Designing a minibinder against a DUF4403 family protein

The site on this DUF4403 family protein from Chitinophagaceae mixes exposed methionines and aromatic rings with polar and charged side chains, spread over strands, helices and loops. The chemical problem is to cover the nonpolar surface without leaving polar groups buried and unpaired. The binder has 72 residues in three helices, and each variant is made from the best design so far, called the parent. All binding outcomes here come from scoring interfaces in predicted structures, not from measurement.

Target sequence: MSQSTTFSQRVNELFFGVDISNKSASLLDSLLSIPQLHHSDNGVRQWNLNVAMEMKSDKAWSSRHQFSFSESPLPDLQIEMGTIEVTLGETDSVKKLLNLNWHVQFSDKVSATKYFDKLKQLFGDLATKKKFEKDKDIGNIAQFSTRNPVDTGVRDITLFLGKSPMTNKYQVSLMLGTEFMDE

Starting binder sequence: MTREEKLEEAERSGKKYMRKILGDDIPDERLDLIAKEVLEETNESDDPQSDDKFYFDFMSLFFFLIQAFRRR

Structure prediction before any mutation:
């Protein structure tokens, strides 16, 4: 009898097995331990969110940490390159996980579509709700969620397949649900 | 396309992502301001970067802002 993978475990596989349900800054240490991931030397950058977010605080900033990879987290599929970005918010003495991004890039549409379709299969087999859309301007969108009580981690994701206007290459992107990004 | 034209297309694309996910909850003037700030933040990095890394950074900032708006 084979042991089945849960929805949240499938999400963790995209992060090379790191348990991303941990919403603390220690997630960064976990990613640093993954041999397939290469941490960028980009340091903490203070970014003024006040204008964009209509906030009236002088002291809102975030730090962004990037990890690049060239080896697909999915077996038997190839990517040109990928990135994981961890965004931490820093106020006073507290660091909080604000965002976690995952992107992979392909030089051709066929490879990107095959990768996207595989992800749709893997999450479609586990989701209790799914919604697929095609948008003329941004490409293909696939939303998946689960109400399965055995899933104690990430329960909601959105996948995008789109084309980069900067390079004309294709990209598959993962956006996590708002429950993951609780403040 | 020139790099300037690519950046304009990237800016339009970012606004489309935000509009698609956030719907009518955000006015056009807000989207324009956000896209300008993201473009400025990404383009004025101290480190030169390839168009590949530029676009990863650009998209990551938009996804971050989308999530921040959804939580408000």
């Amino acid at each position: 009898m084979s042991q089945s993978t849960t929805f949240s475990q499938r999400v963790n596989e995209l992060f090379f097995g790191v348990d991303i349900s941990n919403k603390s800054a220690s997630l960064l240490d976990s990613l640093l331990s993954i041999p397939q991931l290469h941490h960028s030397d980009n340091g903490v950058r203070q970014w003024n969110l006040n204008v964009a977010m209509e906030m009236k605080s002088d002291k809102a900033w975030s730090s962004r940490h990037q990890f690049s990879f060239s080896e697909s987290p999915l077996p038997d599929l190839q990517i040109e390159m990928g990135t994981i970005e961890v965004t931490l918010g820093e106020t006073d003495s507290v660091k909080k996980l604000l965002n976690l991004n995952w992107h992979v890039q392909f030089s051709d549409k066929v490879s990107a579509t095959k990768y996207f379709d595989k992800l749709k299969q893997l999450f479609g087999d586990l989701a209790t709700k799914k919604k697929f859309e095609k948008d003329k301007d941004i490409g293909n969108i696939a939303q998946f969620s689960t109400r399965n009580p055995v899933d104690t981690g990430v329960r909601d994701i959105t996948l995008f397949l789109g084309k980069s206007p900067m390079t004309n290459k294709y990209q598959v992107s993962l956006m996590l649900g708002t429950e993951f990004m609780d403040e | 396309m020139t790099r300037e034209e690519k950046l304009e297309e990237a800016e339009r694309s970012g606004k489309k992502y935000m509009r698609k996910i956030l719907g009518d909850d955000i006015p056009d003037e807000r989207l324009d301001l956000i896209a300008k700030e993201v473009l400025e933040e990404t383009n004025e990095s101290d480190d030169p970067q390839s168009d590949d890394k530029f676009y990863f950074d650009f998209m990551s900032l938009f996804f971050f802002l989308i999530q921040a708006f959804r939580r408000r």

With the binder edit F64Y, predicted affinity falls. In the parent, this helix 3 phenylalanine sits among target W47, T87, L98 and N99, whereas tyrosine keeps only W47 and N99. The added hydroxyl probably fits poorly in this partly nonpolar space.

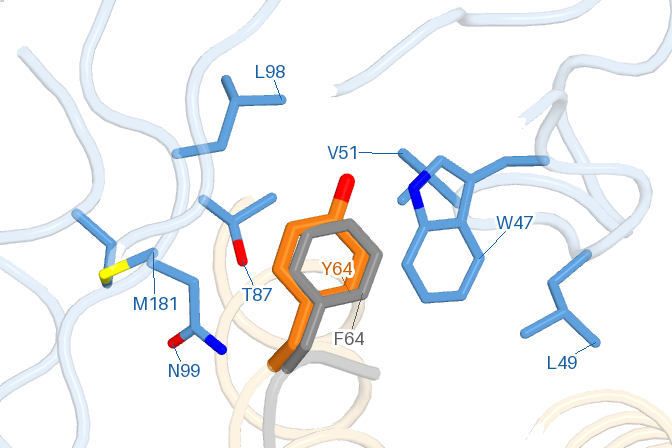
F64Y beside target W47, T87, L98 and N99, with the old side chain gray, the new one orange and target residues blue. Dashes in these pictures mark polar contacts in a single prediction; the text counts only contacts that most of the models share.

E41D + R71K scores below the parent. On helix 2, the shorter aspartate keeps the salt bridge to target R45 but loses the one to R64, along with contact with W47. On helix 3, K71 trades a hydrogen bond to the backbone of target L98 for one to T178, and pairs with D182. Lost reach at binder position 41 is a plausible cause, but the edits are not tested separately.

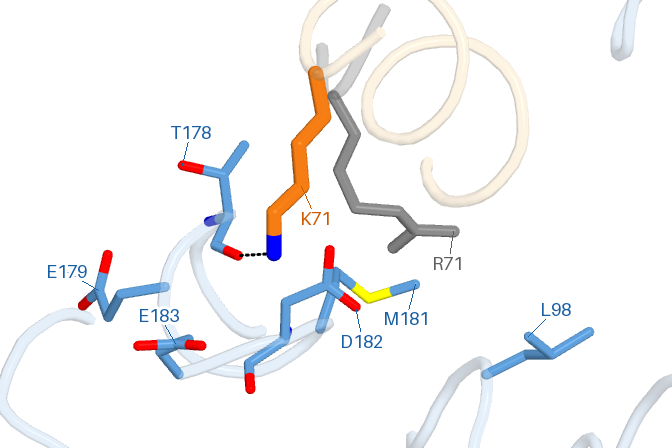
R71K with target L98, T178, M181 and D182.

For K6I + Q67F, predicted affinity falls sharply. In the parent, K6 on helix 1 hydrogen-bonds to the backbone of target M166, while Q67 on helix 3 lies against target M175 and bonds to the backbone of L176. Neither new side chain can form such bonds. The variant cannot be placed reliably on the target, so its contacts are unknown.

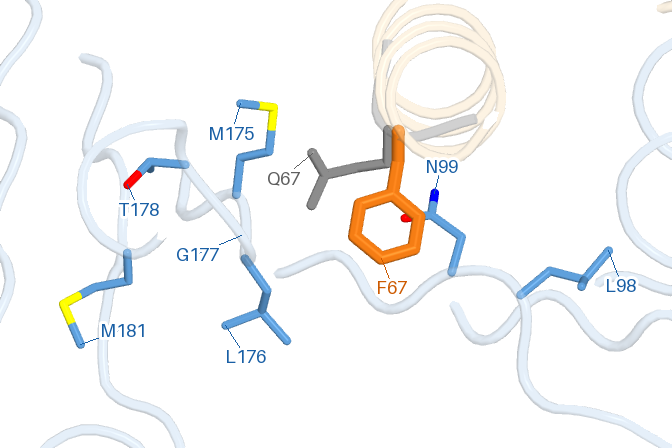
Q67F with target M175, L176 and T178.

K6N on its own scores far below the parent. Asparagine still touches target M166 and adds P165, whose backbone now takes the hydrogen bond. This modest shift does not explain so large a drop, though lysine's length or charge may matter beside this target loop.

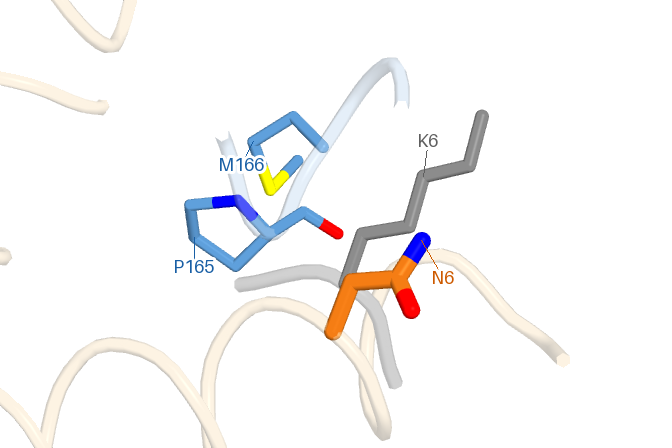
K6N with target P165 and M166.

I34W, on helix 2, makes predicted affinity fall. Isoleucine rests against target A52; tryptophan gives that up for a hydrogen bond to the backbone of V51. Binder I21 and D52 also lose contacts, suggesting that the bulky ring shifts how the helices sit.

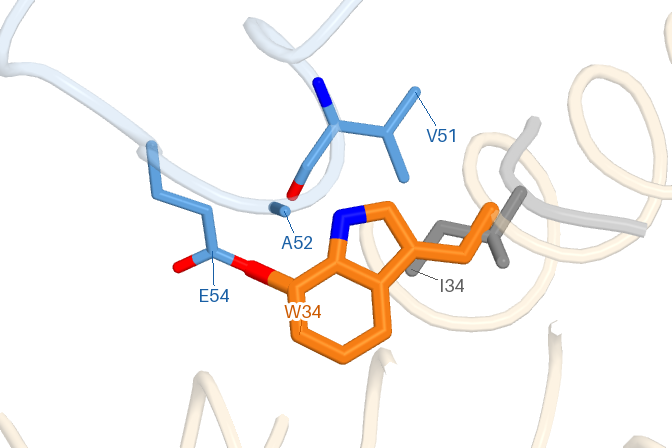
I34W with target V51, A52 and E54.

The pair L33M + R70Y scores far below the parent. On helix 2, L33 lies against target V51, but methionine finds no stable partner. On helix 3, R70 leans on target T178, which tyrosine only grazes. Both positions lose contact, and either could account for the result.

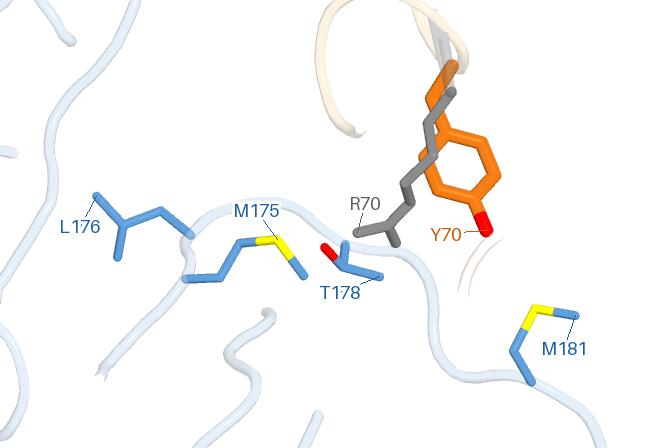
R70Y with target M175, T178 and M181.

With R30M + L61W, predicted affinity falls steeply. Methionine removes the helix 2 salt bridge to target E54 and supplies nothing steady in its place. On helix 3, leucine touches both target W47 and R64, while the larger tryptophan keeps only R64. The lost charge pair and the poorer fit may both contribute.

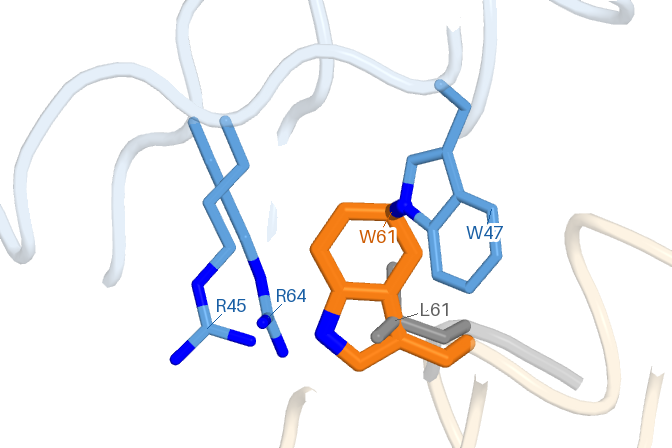
L61W with target R45, W47 and R64.

F56M scores above the parent. This helix 3 position faces the target's strands, where methionine retains T83, H103, Q105 and Q171, leaves M81 and adds G82 and V104. A flexible nonpolar chain may follow this surface better than a rigid ring. Elsewhere, binder K20 gains a salt bridge to target D135. F56M is carried forward in the new parent.

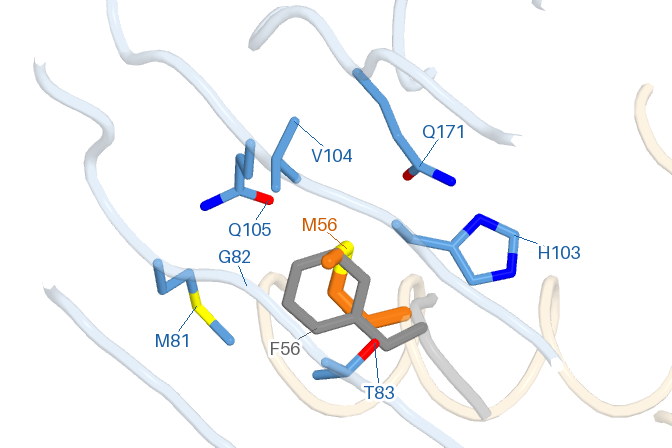
F56M with target G82, T83, H103, V104, Q105 and Q171.

L65V + R71F leaves predicted affinity about level. On helix 3, valine keeps target A52 but no longer reaches W47, and phenylalanine loses the arginine's contacts with target L98 and M181. New contacts from binder E37 to target L49 and V51 may compensate. Neither edit is kept.

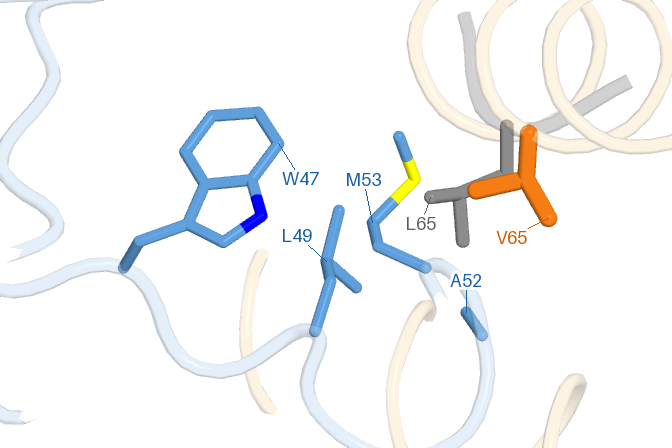
L65V with target W47, L49, A52 and M53.

A10Y, on helix 1, scores far below the parent. Tyrosine touches target M166 just as alanine does, but binder F54 and Y55 lose that methionine, and binder S13 loses target P165. The large ring seems to crowd a loop that several binder residues otherwise share.

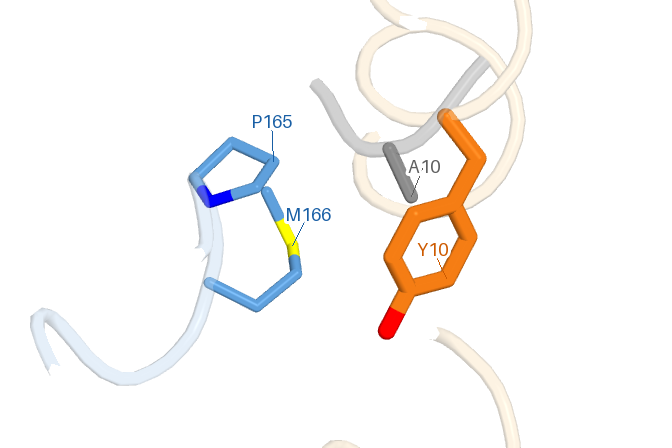
A10Y with target P165 and M166.

Combined as A10Y + S13Q, the edits again make predicted affinity fall sharply. Y10 now hydrogen-bonds to target S164, and Q13 keeps the serine's contact with target P165 while reaching I138 and the backbone of D137. Binder Y55, however, loses P165. The added hydrogen bonds do not rescue the variant, consistent with position 10 needing a small side chain.

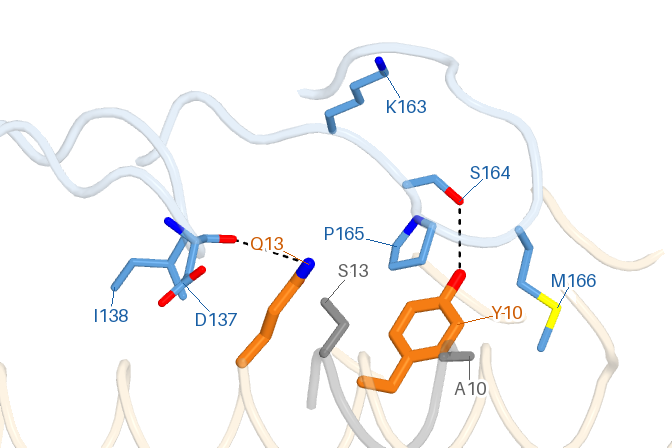
A10Y + S13Q with target D137, I138, S164, P165 and M166.

K20G scores far below the parent. This helix 1 lysine does two jobs: its charged tip pairs with target E133 and D135, and its chain lies along I138 and I141. Glycine only brushes the target, and it also tends to destabilize helices, which may add to the cost.

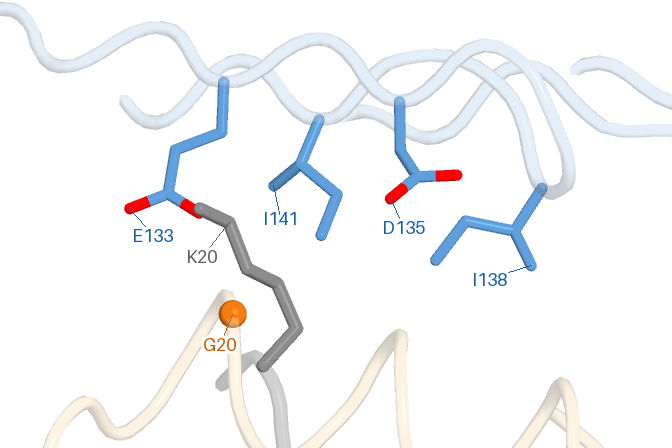
K20G with target E133, D135, I138 and I141.

With Y55W, on helix 3, predicted affinity is essentially unchanged. Tryptophan stays against target S164 and P165 but loses M166, while contacts elsewhere are both gained and lost. Either aromatic side chain appears acceptable here, and the parent stays as it is.

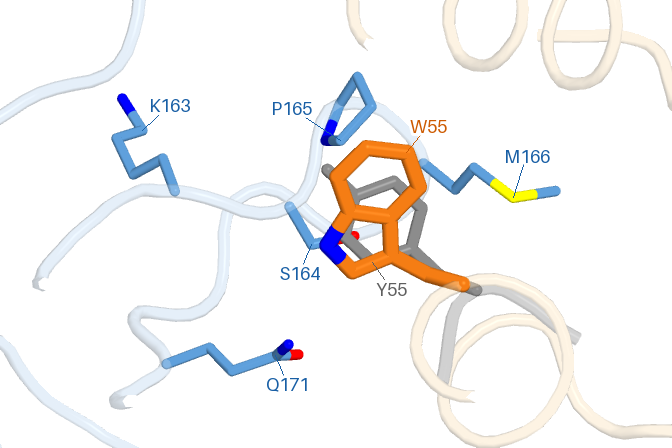
Y55W with target S164, P165 and M166.

With S45H + Y55W, predicted affinity rises. In the binder loop before helix 3, serine only skims target R45, whereas histidine settles against N42. W55 again touches target S164 and P165, and binder E44 gains a backbone hydrogen bond with target R45. Since Y55W alone is neutral, the gain probably comes from H45, by itself or together with the tryptophan. Both edits join F56M in the parent.

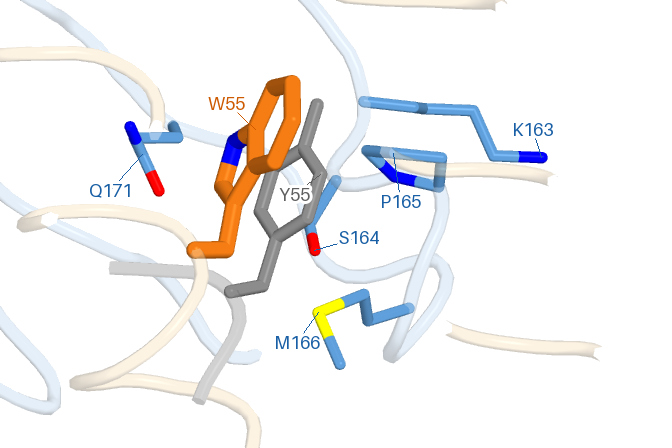
Y55W, from S45H + Y55W, with target S164, P165 and M166.

D57K + A68I, both on helix 3, scores below this parent. Aspartate sits near the like charge of target E85 but forms a salt bridge with R64; lysine loses that bridge and engages neither firmly. Isoleucine meets target L97 instead of the M53 that alanine touches. The cost cannot be assigned to either edit alone.

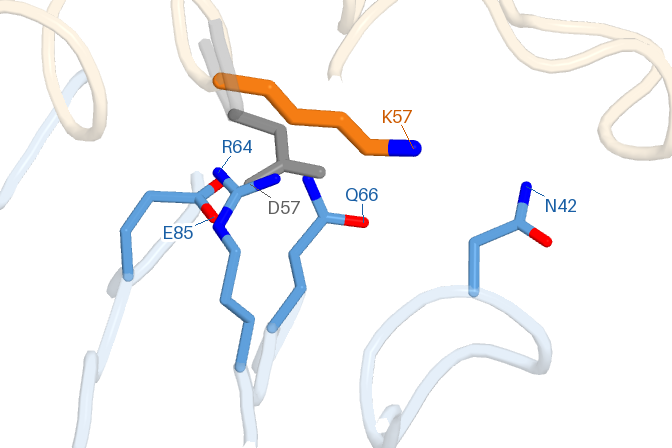
D57K with target R64, Q66 and E85.

S13Q + K53E scores about level with the parent. Q13 keeps target P165 and adds a hydrogen bond to the backbone of D137. On helix 3, E53 preserves the backbone hydrogen bond with target Q66 but loses the lysine's packing against Q66 and M81. The effects may be small or may cancel, and neither edit is kept.

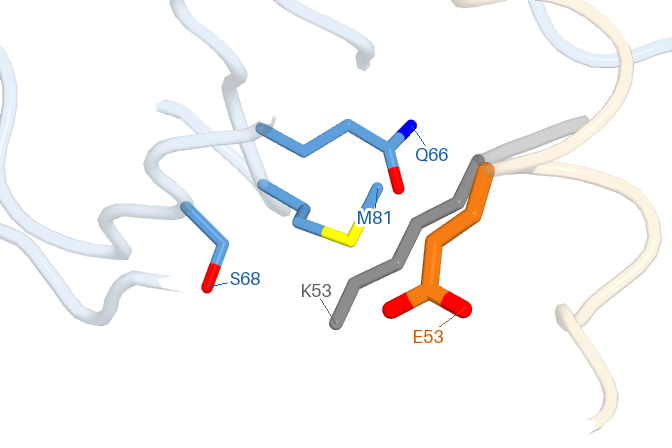
K53E with target Q66, S68 and M81.

With K6Q, predicted affinity falls. Glutamine retains the lysine's contact with target M166 and even adds a hydrogen bond to its backbone, so the local contacts do not explain the loss. As with K6N, a neutral amide does not stand in for lysine, which suggests a role for the positive charge or the longer chain.

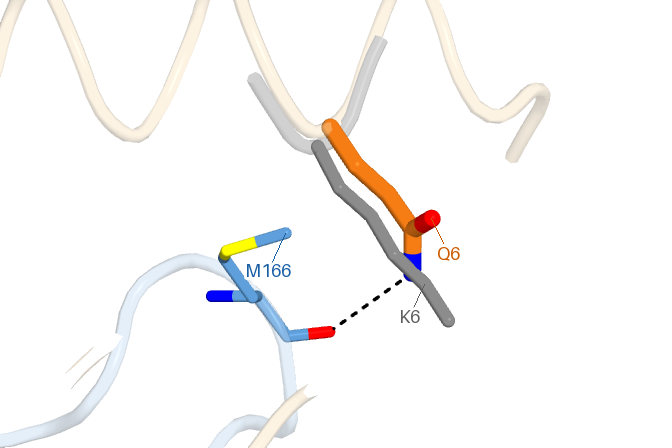
K6Q with target M166.

D52P scores far below the parent. Near the start of helix 3, aspartate hydrogen-bonds to target Q105 and forms a salt bridge with K169. Proline replaces these with a nonpolar contact to target M81, and binder A10 and S13 lose the target loop at P165 and M166. The missing polar anchor is a likely cause, perhaps compounded by proline's constraint on the backbone.

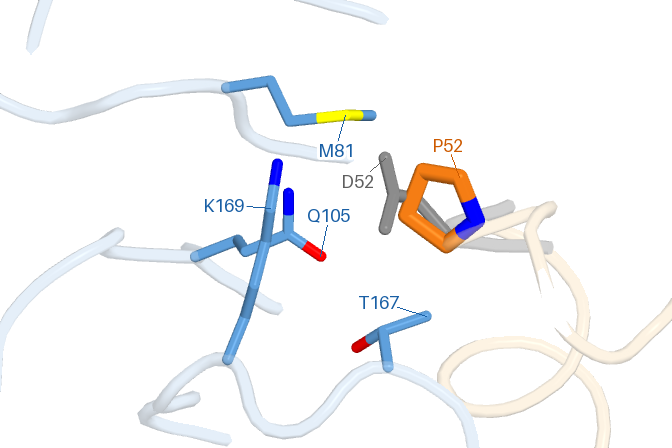
D52P with target M81, Q105 and K169.

The best design overall is S45H + Y55W + F56M, which scores above the starting binder and has a confidently predicted interface.

Final binder sequence: MTREEKLEEAERSGKKYMRKILGDDIPDERLDLIAKEVLEETNEHDDPQSDDKFWMDFMSLFFFLIQAFRRR

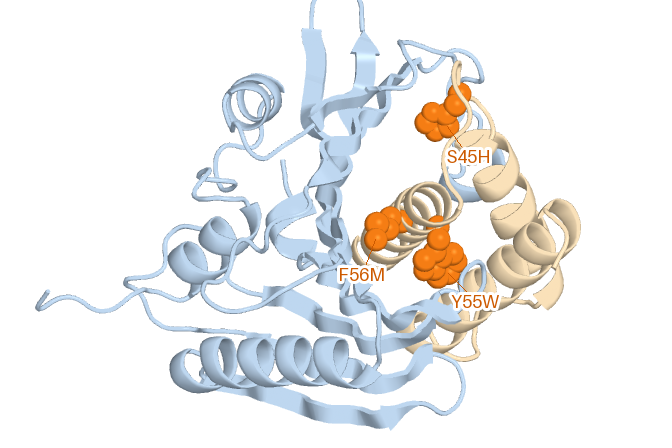
The whole final complex, with the target pale blue, the binder pale orange and the side chains changed by S45H + Y55W + F56M as orange spheres.

The predictions favor a binder that lays a largely nonpolar helix 3 across the target's strands. Flexible methionine is preferred to phenylalanine at binder position 56, and phenylalanine to tyrosine at 64. Binder L61 lies against target W47, and F63, never edited, covers target H103, F160 and M175. Beside target P165 and M166, the predictions favor a small residue at binder position 10 and lysine at 6, with an aromatic ring at 55. Histidine at binder position 45, tested only alongside W55, adds contact with target N42.

Around this core, the favored designs keep complementary charges: binder K20 with target E133 and D135, and binder D52 with target K169. Binder R30 with target E54, and binder E41 and D57 with target R64, fit the same pattern, although that evidence comes only from paired edits. The predictions argue against large rings at binder positions 10 and 34, a hydroxyl on the ring at 64, neutral replacements at 6, and glycine at 20 or proline at 52. An extra hydrogen bond does not by itself raise predicted affinity, so each edit is best judged together with the contacts it disturbs.